A Minibinder for Ribulose-5-phosphate 4-epimerase, Swap by Swap

A single phenylalanine is the landmark of this site. It lies on a helix of the target, ribulose-5-phosphate 4-epimerase from Gammaproteobacteria, with a lysine and a glutamate close by in sequence. Everything below, structures and outcomes alike, was computed; no assay has tested whether any of these designs binds.

Target sequence: MTEQQLREEMVQIGASLFSRGYATGSAGNLSLLLPDGNLLATPTGACLGELQAQRLSVVTLQGEWISGDKPSKEVTFHRAVYLHNPACKAIVTCTATI
Starting binder, 80 residues: LHFYKNAHLLQRVSYEDDDDPENGILIEPHLDKDGSLSATIYTLRDGVITDVRFESSLKRAMRRYAGPSSKERFAELLQN

In silico complex, binder last:
């Protein structure tokens, strides 16, 4: 998938999670692994139901903010998981009740 | 979420005011075939996963790592 397709996918995933009640307000965040090895991530304070594809954050696996709005602070631990498990392609952090 | 067959759902357990994203416990719940819930527990220290363990009961994992005394348990798990 292209980067643009992945940006659109992240917007759709965010909206779906929000509509199902897995995140309220600005809680929860997402990241996806891009084809170039960088991360596409939800910005700090973003509402998952109101993501904008062009404003999504791009961050290196080393934690460097490349473009988009300021990334969620939780991307720090997302990158640790991606580095630990090379098969991981996407991470969802949510506050869903168990 | 068919297109994310390798996707991981994480629930982060914050130590206190959750302003330290480089240290903590990550809980990844799993839904087993029989409908029961288990979890993988990651220990994060200074931005690196230093331990991975499996809990057969998600409820036990949440009670152990995210219960009323989670601050104390979190400190113990980080061990100096």
């Amino acid at each position: 998938m292209t980067e643009q397709q992945l940006r659109e996918e992240m917007v759709q995933i965010g909206a779906s999670l929000f509509s199902r009640g897995y995140a309220t307000g600005s809680a929860g965040n997402l990241s996806l692994l891009l084809p170039d090895g960088n991360l596409l991530a939800t910005p700090t304070g973003a509402c998952l139901g109101e993501l904008q594809a062009q404003r999504l954050s791009v961050v290196t696996l080393q934690g460097e903010w490349i473009s988009g709005d300021k990334p969620s602070k939780e991307v720090t631990f997302h990158r640790a998981v991606y580095l630990h498990n090379p098969a991981c392609k996407a991470i969802v952090t949510c506050t869903a009740t168990i | 979420l068919h297109f994310y067959k390798n996707a991981h759902l994480l629930q982060r357990v914050s130590y206190e005011d959750d302003d330290d994203p480089e240290n903590g416990i990550l809980i990844e719940p799993h839904l087993d075939k029989d409908g029961s819930l288990s979890a993988t527990i990651y220990t994060l220290r200074d931005g690196v996963i230093t331990d991975v363990r499996f809990e057969s009961s998600l409820k036990r994992a949440m009670r152990r790592y995210a219960g009323p005394s989670s601050k104390e348990r979190f400190a113990e798990l980080l061990q100096n």

That phenylalanine is the target's F77, and its charged neighbors are K73 and E74. Beside them runs an edge strand, A90 to T93, leading into a loop from C94 to I98. In the starting model, the binder's first strand (residues 7 to 15) paired with this edge through backbone hydrogen bonds. The binder's N-terminal helix covered the target's I13 and L32, and its I49 sat over A80, V81 and H84. Each variant below was built on the best design so far, called the reference.

Variant 1 was I49N. In the reference, I49, on the binder's fourth strand, packed against the target's A80, V81 and H84. Looking at I49N, the predicted binding verdict was unfavorable, and the starting design stayed the reference. The model could not place this variant with confidence, so no new contacts can be read. A likely reason is that polar asparagine is a poor replacement for a greasy side chain in this patch.

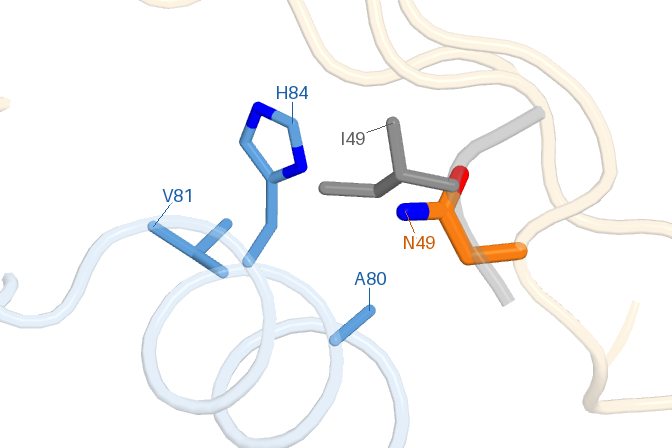
Close-up of I49N, with the old side chain gray, the new one orange and target residues A80, V81 and H84 blue. The close-ups each come from a single predicted structure, whose polar contacts are dashed; only those that persist from model to model count as bonds in the text.

Variant 2 was Y4F + L9F. Y4, on the first helix, touched the target's I13 and L32; L9, on the first strand, touched V92 and C94. For this variant, the predicted binding affinity improved, and it became the new reference. F4 now reached E9, M10, I13, L32 and A90, while F9 kept V92 but lost C94. The binder also shifted its pose. Dropping tyrosine's polar hydroxyl probably suited the greasy surroundings of position 4, though the two swaps were never separated.

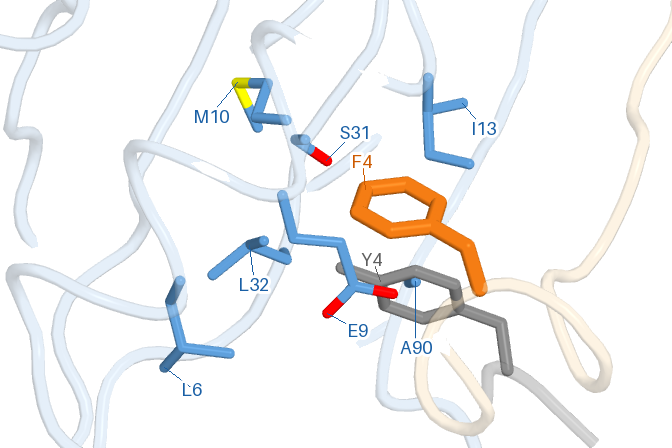
Close-up of Y4F with target residues L6, E9, M10, I13, S31, L32 and A90.

Variant 3 was L1Y + H8W. L1, in the loop at the binder's start, lay against the target's E9. H8 touched C88, and its backbone paired with A90 and V92. Judged against the reference, the variant's modelled hold on the target was looser, so the reference stood. Y1 moved to Q12 and I13, and W8 kept the backbone pairing while adding V81 and N85. More contact did not mean a better prediction here; tryptophan's bulk may have carried a cost that the contacts do not show.

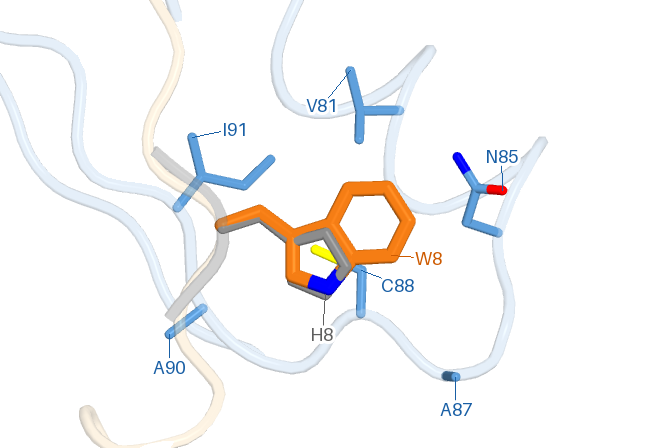
Close-up of H8W with target residues V81, N85, A87, C88, A90 and I91.

Variant 4 was F3I + S14N. F3, on the first helix, packed against the target's L6, L32, K89 and A90, while S14, late in the first strand, only grazed A96, T97 and I98. Following these swaps, the binder was predicted to bind as strongly as before, and the reference was kept. I3 gave up A90 but gained E9, including a hydrogen bond from its own backbone; N14 made no steady contact. Isoleucine is still greasy, which may be why the helix tolerated it.

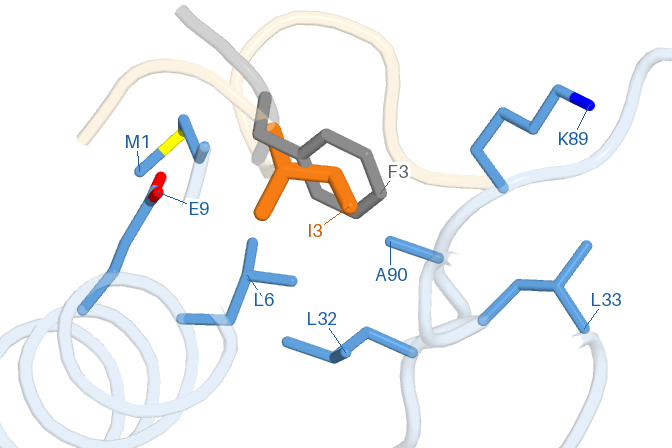
Close-up of F3I with target residues M1, L6, E9, L32, L33, K89 and A90.

Variant 5 was L26K. L26, on the binder's second strand, packed against the target's F77. The computed affinity conferred by L26K trailed that of the reference, which therefore stayed in place. As with I49N, the model settled on no trustworthy arrangement, so the new contacts are unknown. The probable trouble is a positive charge where a greasy side chain had met an aromatic ring.

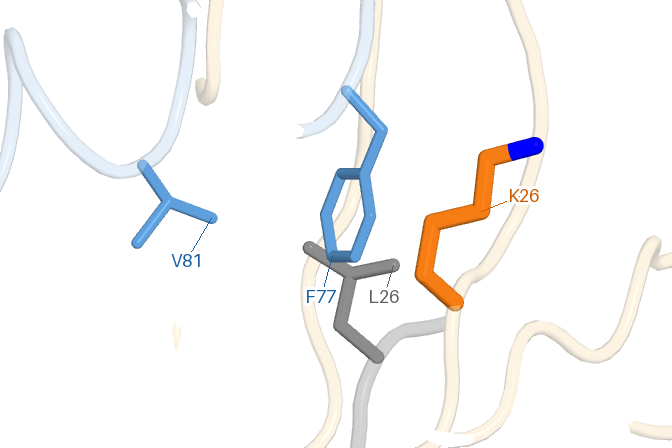
Close-up of L26K with target residues F77 and V81.

Variant 6 was R12F + L77P. R12, on the first strand, formed a salt bridge with the target's E74, packed on F77, and paired through its backbone with C94 and A96. L77, on the binder's third helix, made no steady contact. Predicted affinity for this variant went up, and it became the reference. F12 kept only F77, and P77 still touched nothing steadily. An aromatic ring against F77 may have made up for the lost salt bridge, but the contribution of L77P cannot be ruled out.

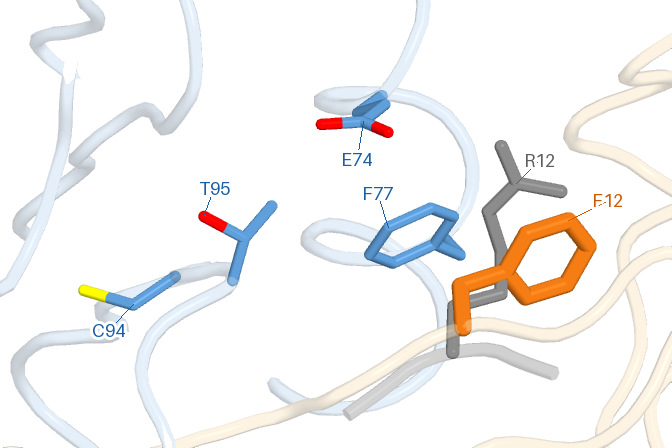
Close-up of R12F with target residues E74, F77, C94 and T95.

Variant 7 was F3L + H8N. F3 now touched the target's L32 and A90; H8 still met C88 and paired through its backbone with A90 and V92. Looking at F3L + H8N, the predicted binding verdict was unfavorable, and the reference was unchanged. L3 kept L32 but lost A90, N8 held all the contacts of H8, and the binder's L10 let go of F77. Leucine's smaller side chain may have covered less of the target, but the pair does not show which swap did the harm.

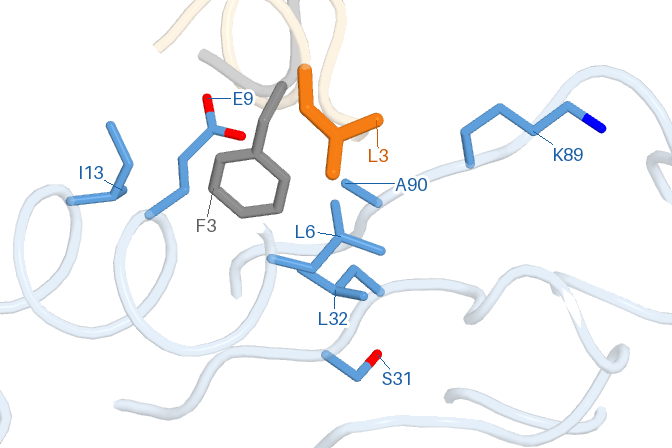
Close-up of F3L with target residues L6, E9, I13, S31, L32, K89 and A90.

Variant 8 returned to position 49 with I49F. I49 was still packed on the target's A80, V81 and H84. For the I49F variant, the predicted binding affinity declined, and the reference remained. F49 touched the same three residues, so the contacts do not explain the drop. A larger ring may simply fit this spot less well.

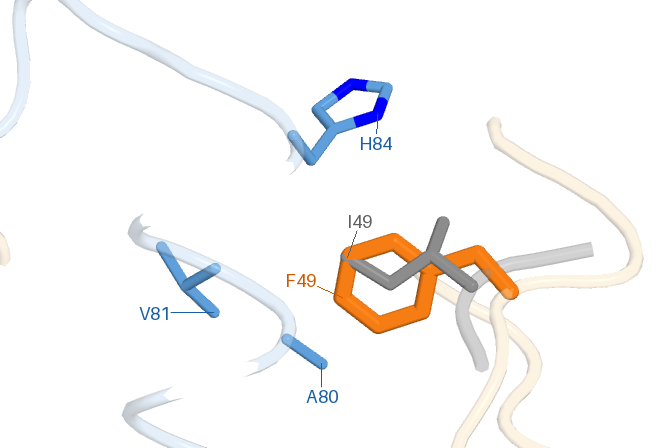
Close-up of I49F with target residues A80, V81 and H84.

Variant 9 was F4I + L10Y. F4 packed on the target's I13, while L10, on the first strand, packed on F77 and I91 and paired through its backbone with V92. Judged against the reference, the variant's expected hold was looser, and it was set aside. I4 kept I13; Y10 exchanged F77 for V81, and the binder's D19 gained a salt bridge with K73. Losing the ring at position 4 is one possible cause, but the L10Y swap is equally open to blame.

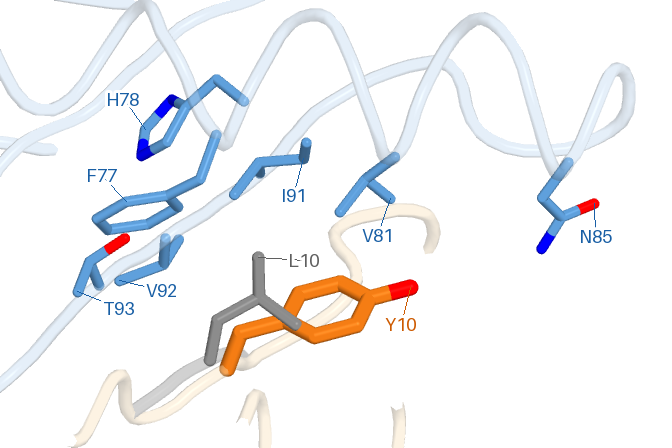
Close-up of L10Y with target residues F77, H78, V81, N85, I91, V92 and T93.

Variant 10 tried L10F alone, at a residue packed on the target's F77 and I91. Following L10F, the binder was predicted to bind about as strongly as before, and the reference did not change. F10 also traded F77 for V81, while F4 reached L17 and D19 bridged to K73. One greasy side chain had replaced another, so the new contacts may have roughly offset the lost one.

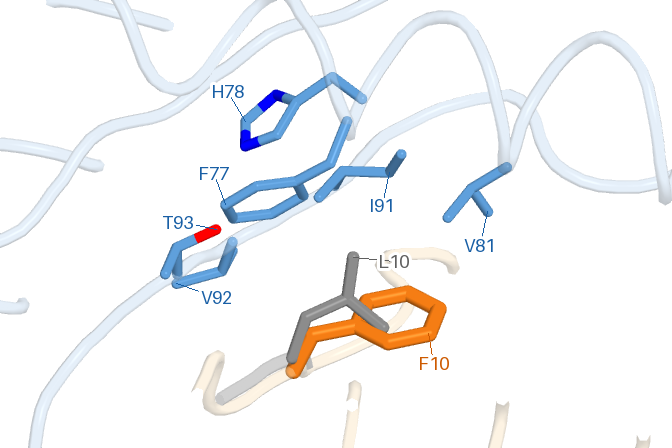
Close-up of L10F, tested alone, with target residues F77, H78, V81, I91, V92 and T93.

Variant 11 was L10F + P21R. L10 was as before; P21, in a binder loop, packed on the target's K73 and T76. The modelled affinity conferred by this pair exceeded that of the reference, and the pair was carried forward. F10 now touched F77, V81 and I91, and R21 formed a salt bridge with E74. Elsewhere, Q11 hydrogen-bonded to T97 and Y15 to E74. Because L10F alone had been neutral, the gain probably depended on P21R, whose positive charge suits E74.

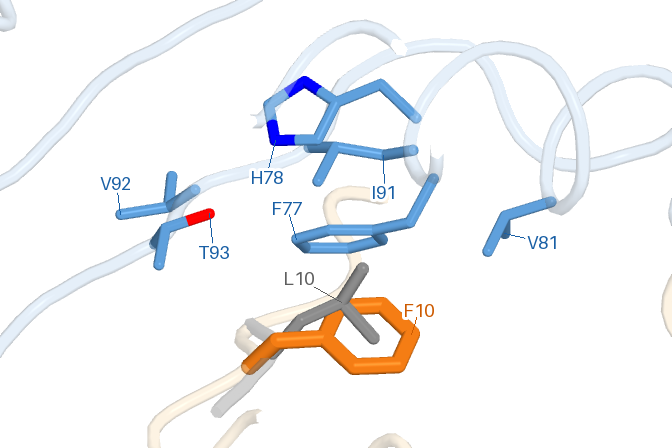
Close-up of L10F, tested with P21R, with target residues F77, H78, V81, I91, V92 and T93.

Variant 12 was A7G. A7, where the first strand begins, packed on the target's A90. Predicted affinity for the A7G variant went down, leaving the reference as it was. G7 scarcely met A90, even though N6 gained a backbone hydrogen bond with K89 and the binder's N80 one to S72. Losing alanine's methyl group, and with it the contact on A90, is the simplest explanation.

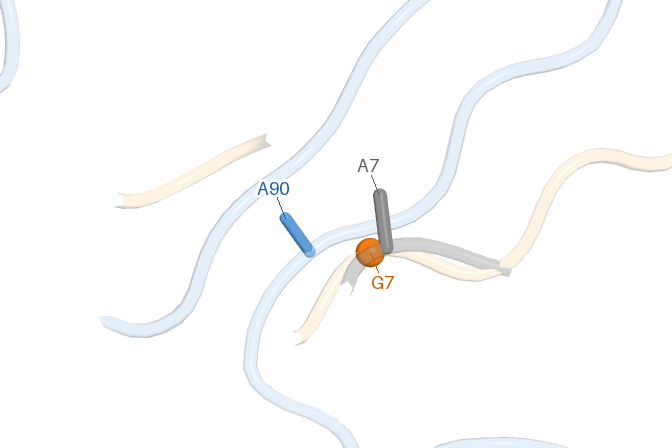
Close-up of A7G with target residue A90.

Variant 13 was N6D + Q11L. N6 lightly brushed the target's K89 and A90; Q11 packed on A96 and T97 and hydrogen-bonded to T97. Looking at N6D + Q11L, the predicted verdict was strongly unfavorable, and the reference stood. D6 lost steady contact, L11 moved to T95, and the shifted pose cost F10 its hold on F77 and Y15 its hydrogen bond to E74. Leucine's side chain cannot hydrogen-bond to T97 as glutamine's can, a plausible part of the loss.

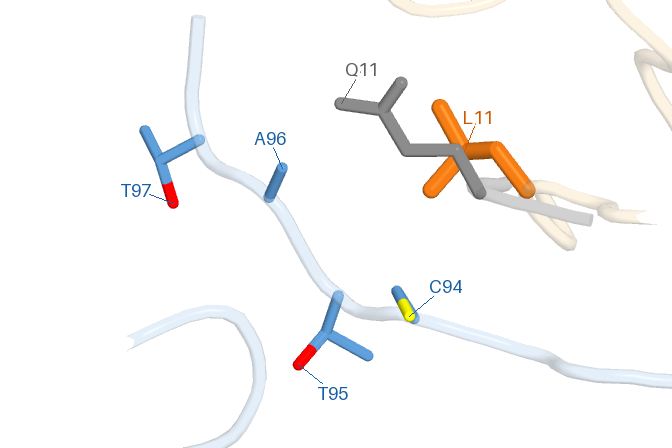
Close-up of Q11L with target residues C94, T95, A96 and T97.

Variant 14 was F10A. F10 packed on the target's F77, V81 and I91 and paired through its backbone with V92 and C94. For the F10A variant, the predicted binding affinity fell sharply, and the reference was retained. No reliable placement emerged, so nothing can be said of new contacts. Alanine is probably too small to fill the space between those three residues.

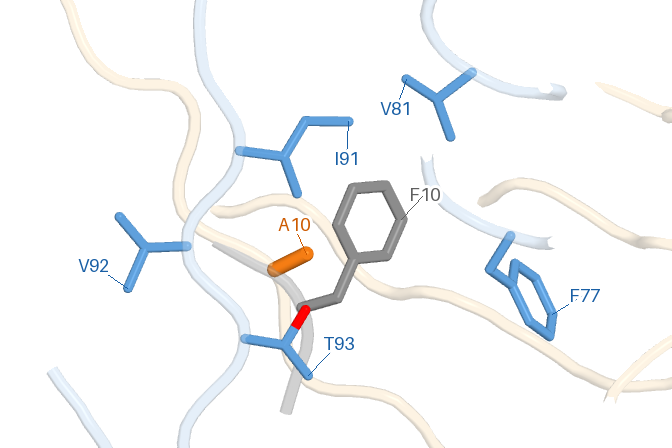
Close-up of F10A with target residues F77, V81, I91, V92 and T93.

Variant 15 was P77E. P77, on the third helix, only skimmed the target's S26 and A27. Judged against the reference, the variant's predicted hold was firmer, and it became the new reference. E77 hydrogen-bonded to T97 and to that residue's backbone, while N6 regained a backbone hydrogen bond with K89. L1 lost I13, and N80 lost T44. Glutamate's polar side chain likely helped by offering hydrogen bonds that proline's cannot.

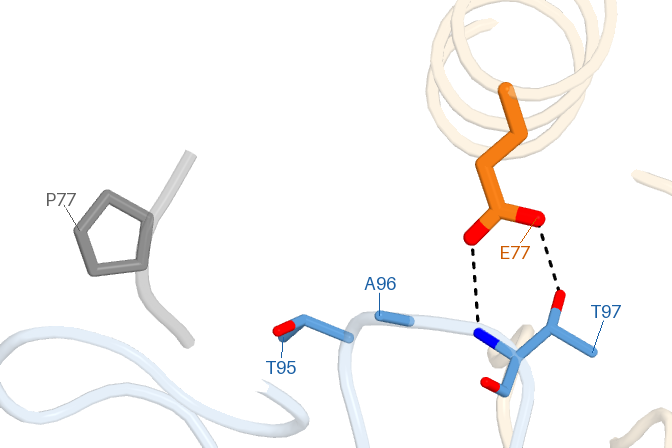
Close-up of P77E, the old binder laid onto the new pose, with target residues T95, A96 and T97.

Variant 16 was S14K. S14 had no steady contact with the target. Following S14K, the binder was predicted to bind far more weakly, so the reference was kept. K14 packed on T97 and paired through its backbone with A96, yet the pose shifted: N6 lost K89 and F9 lost I98. Lysine's length and charge may have forced that shift, though the contacts alone do not settle it.

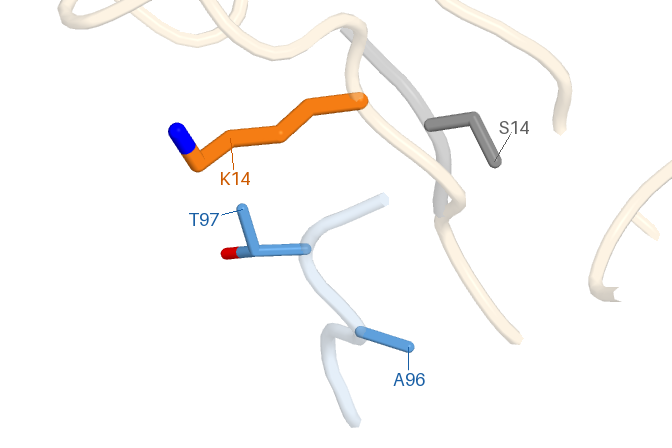
Close-up of S14K with target residues A96 and T97.

The best design overall was therefore the P77E variant, predicted to bind far better than the start. It carries Y4F, L9F, L10F, R12F, P21R and L77E.

Final binder: LHFFKNAHFFQFVSYEDDDDRENGILIEPHLDKDGSLSATIYTLRDGVITDVRFESSLKRAMRRYAGPSSKERFAEELQN

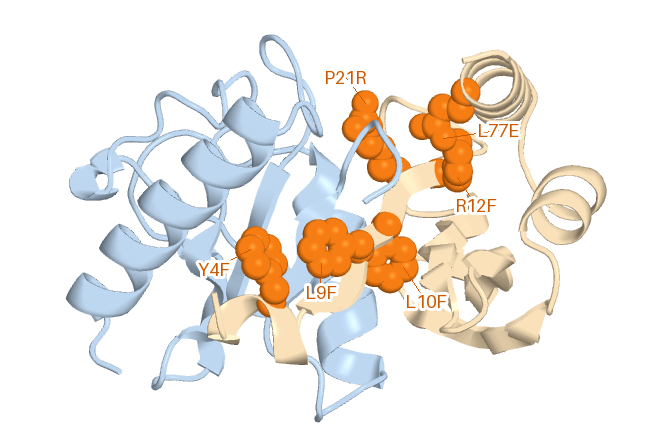
The whole final complex, target pale blue and binder pale orange, with the side chains that differ from the start as orange spheres.

What this target wants from a binder

The predictions favor a greasy center. Position 10 needs a large hydrophobic side chain against F77, V81 and I91: leucine and phenylalanine scored alike when swapped alone, and alanine failed badly. Leucine at 26 and isoleucine at 49 also look worth keeping; a charge at 26, or either asparagine or phenylalanine at 49, was predicted to hurt.

On the first helix, phenylalanine serves well at 3 and 4, near I13 and L32, although isoleucine at 3 was tolerated and position 4 was only tested in pairs. At 7, alanine's small methyl is preferred to glycine.

Around the edges, polar groups matter. The predictions favor arginine at 21 to meet E74 and glutamate at 77 to meet T97. Glutamine at 11 probably helps hold T97 too, though its replacement was tested only alongside N6D. Phenylalanine at 12 arrived with another swap and shows no listed contact in the final model, so its value is uncertain. Avoid lysine at 14, and be wary of changing histidine at 8, since both pairs that did so were predicted to be worse. Above all, do not count contacts alone: several losing variants gained some.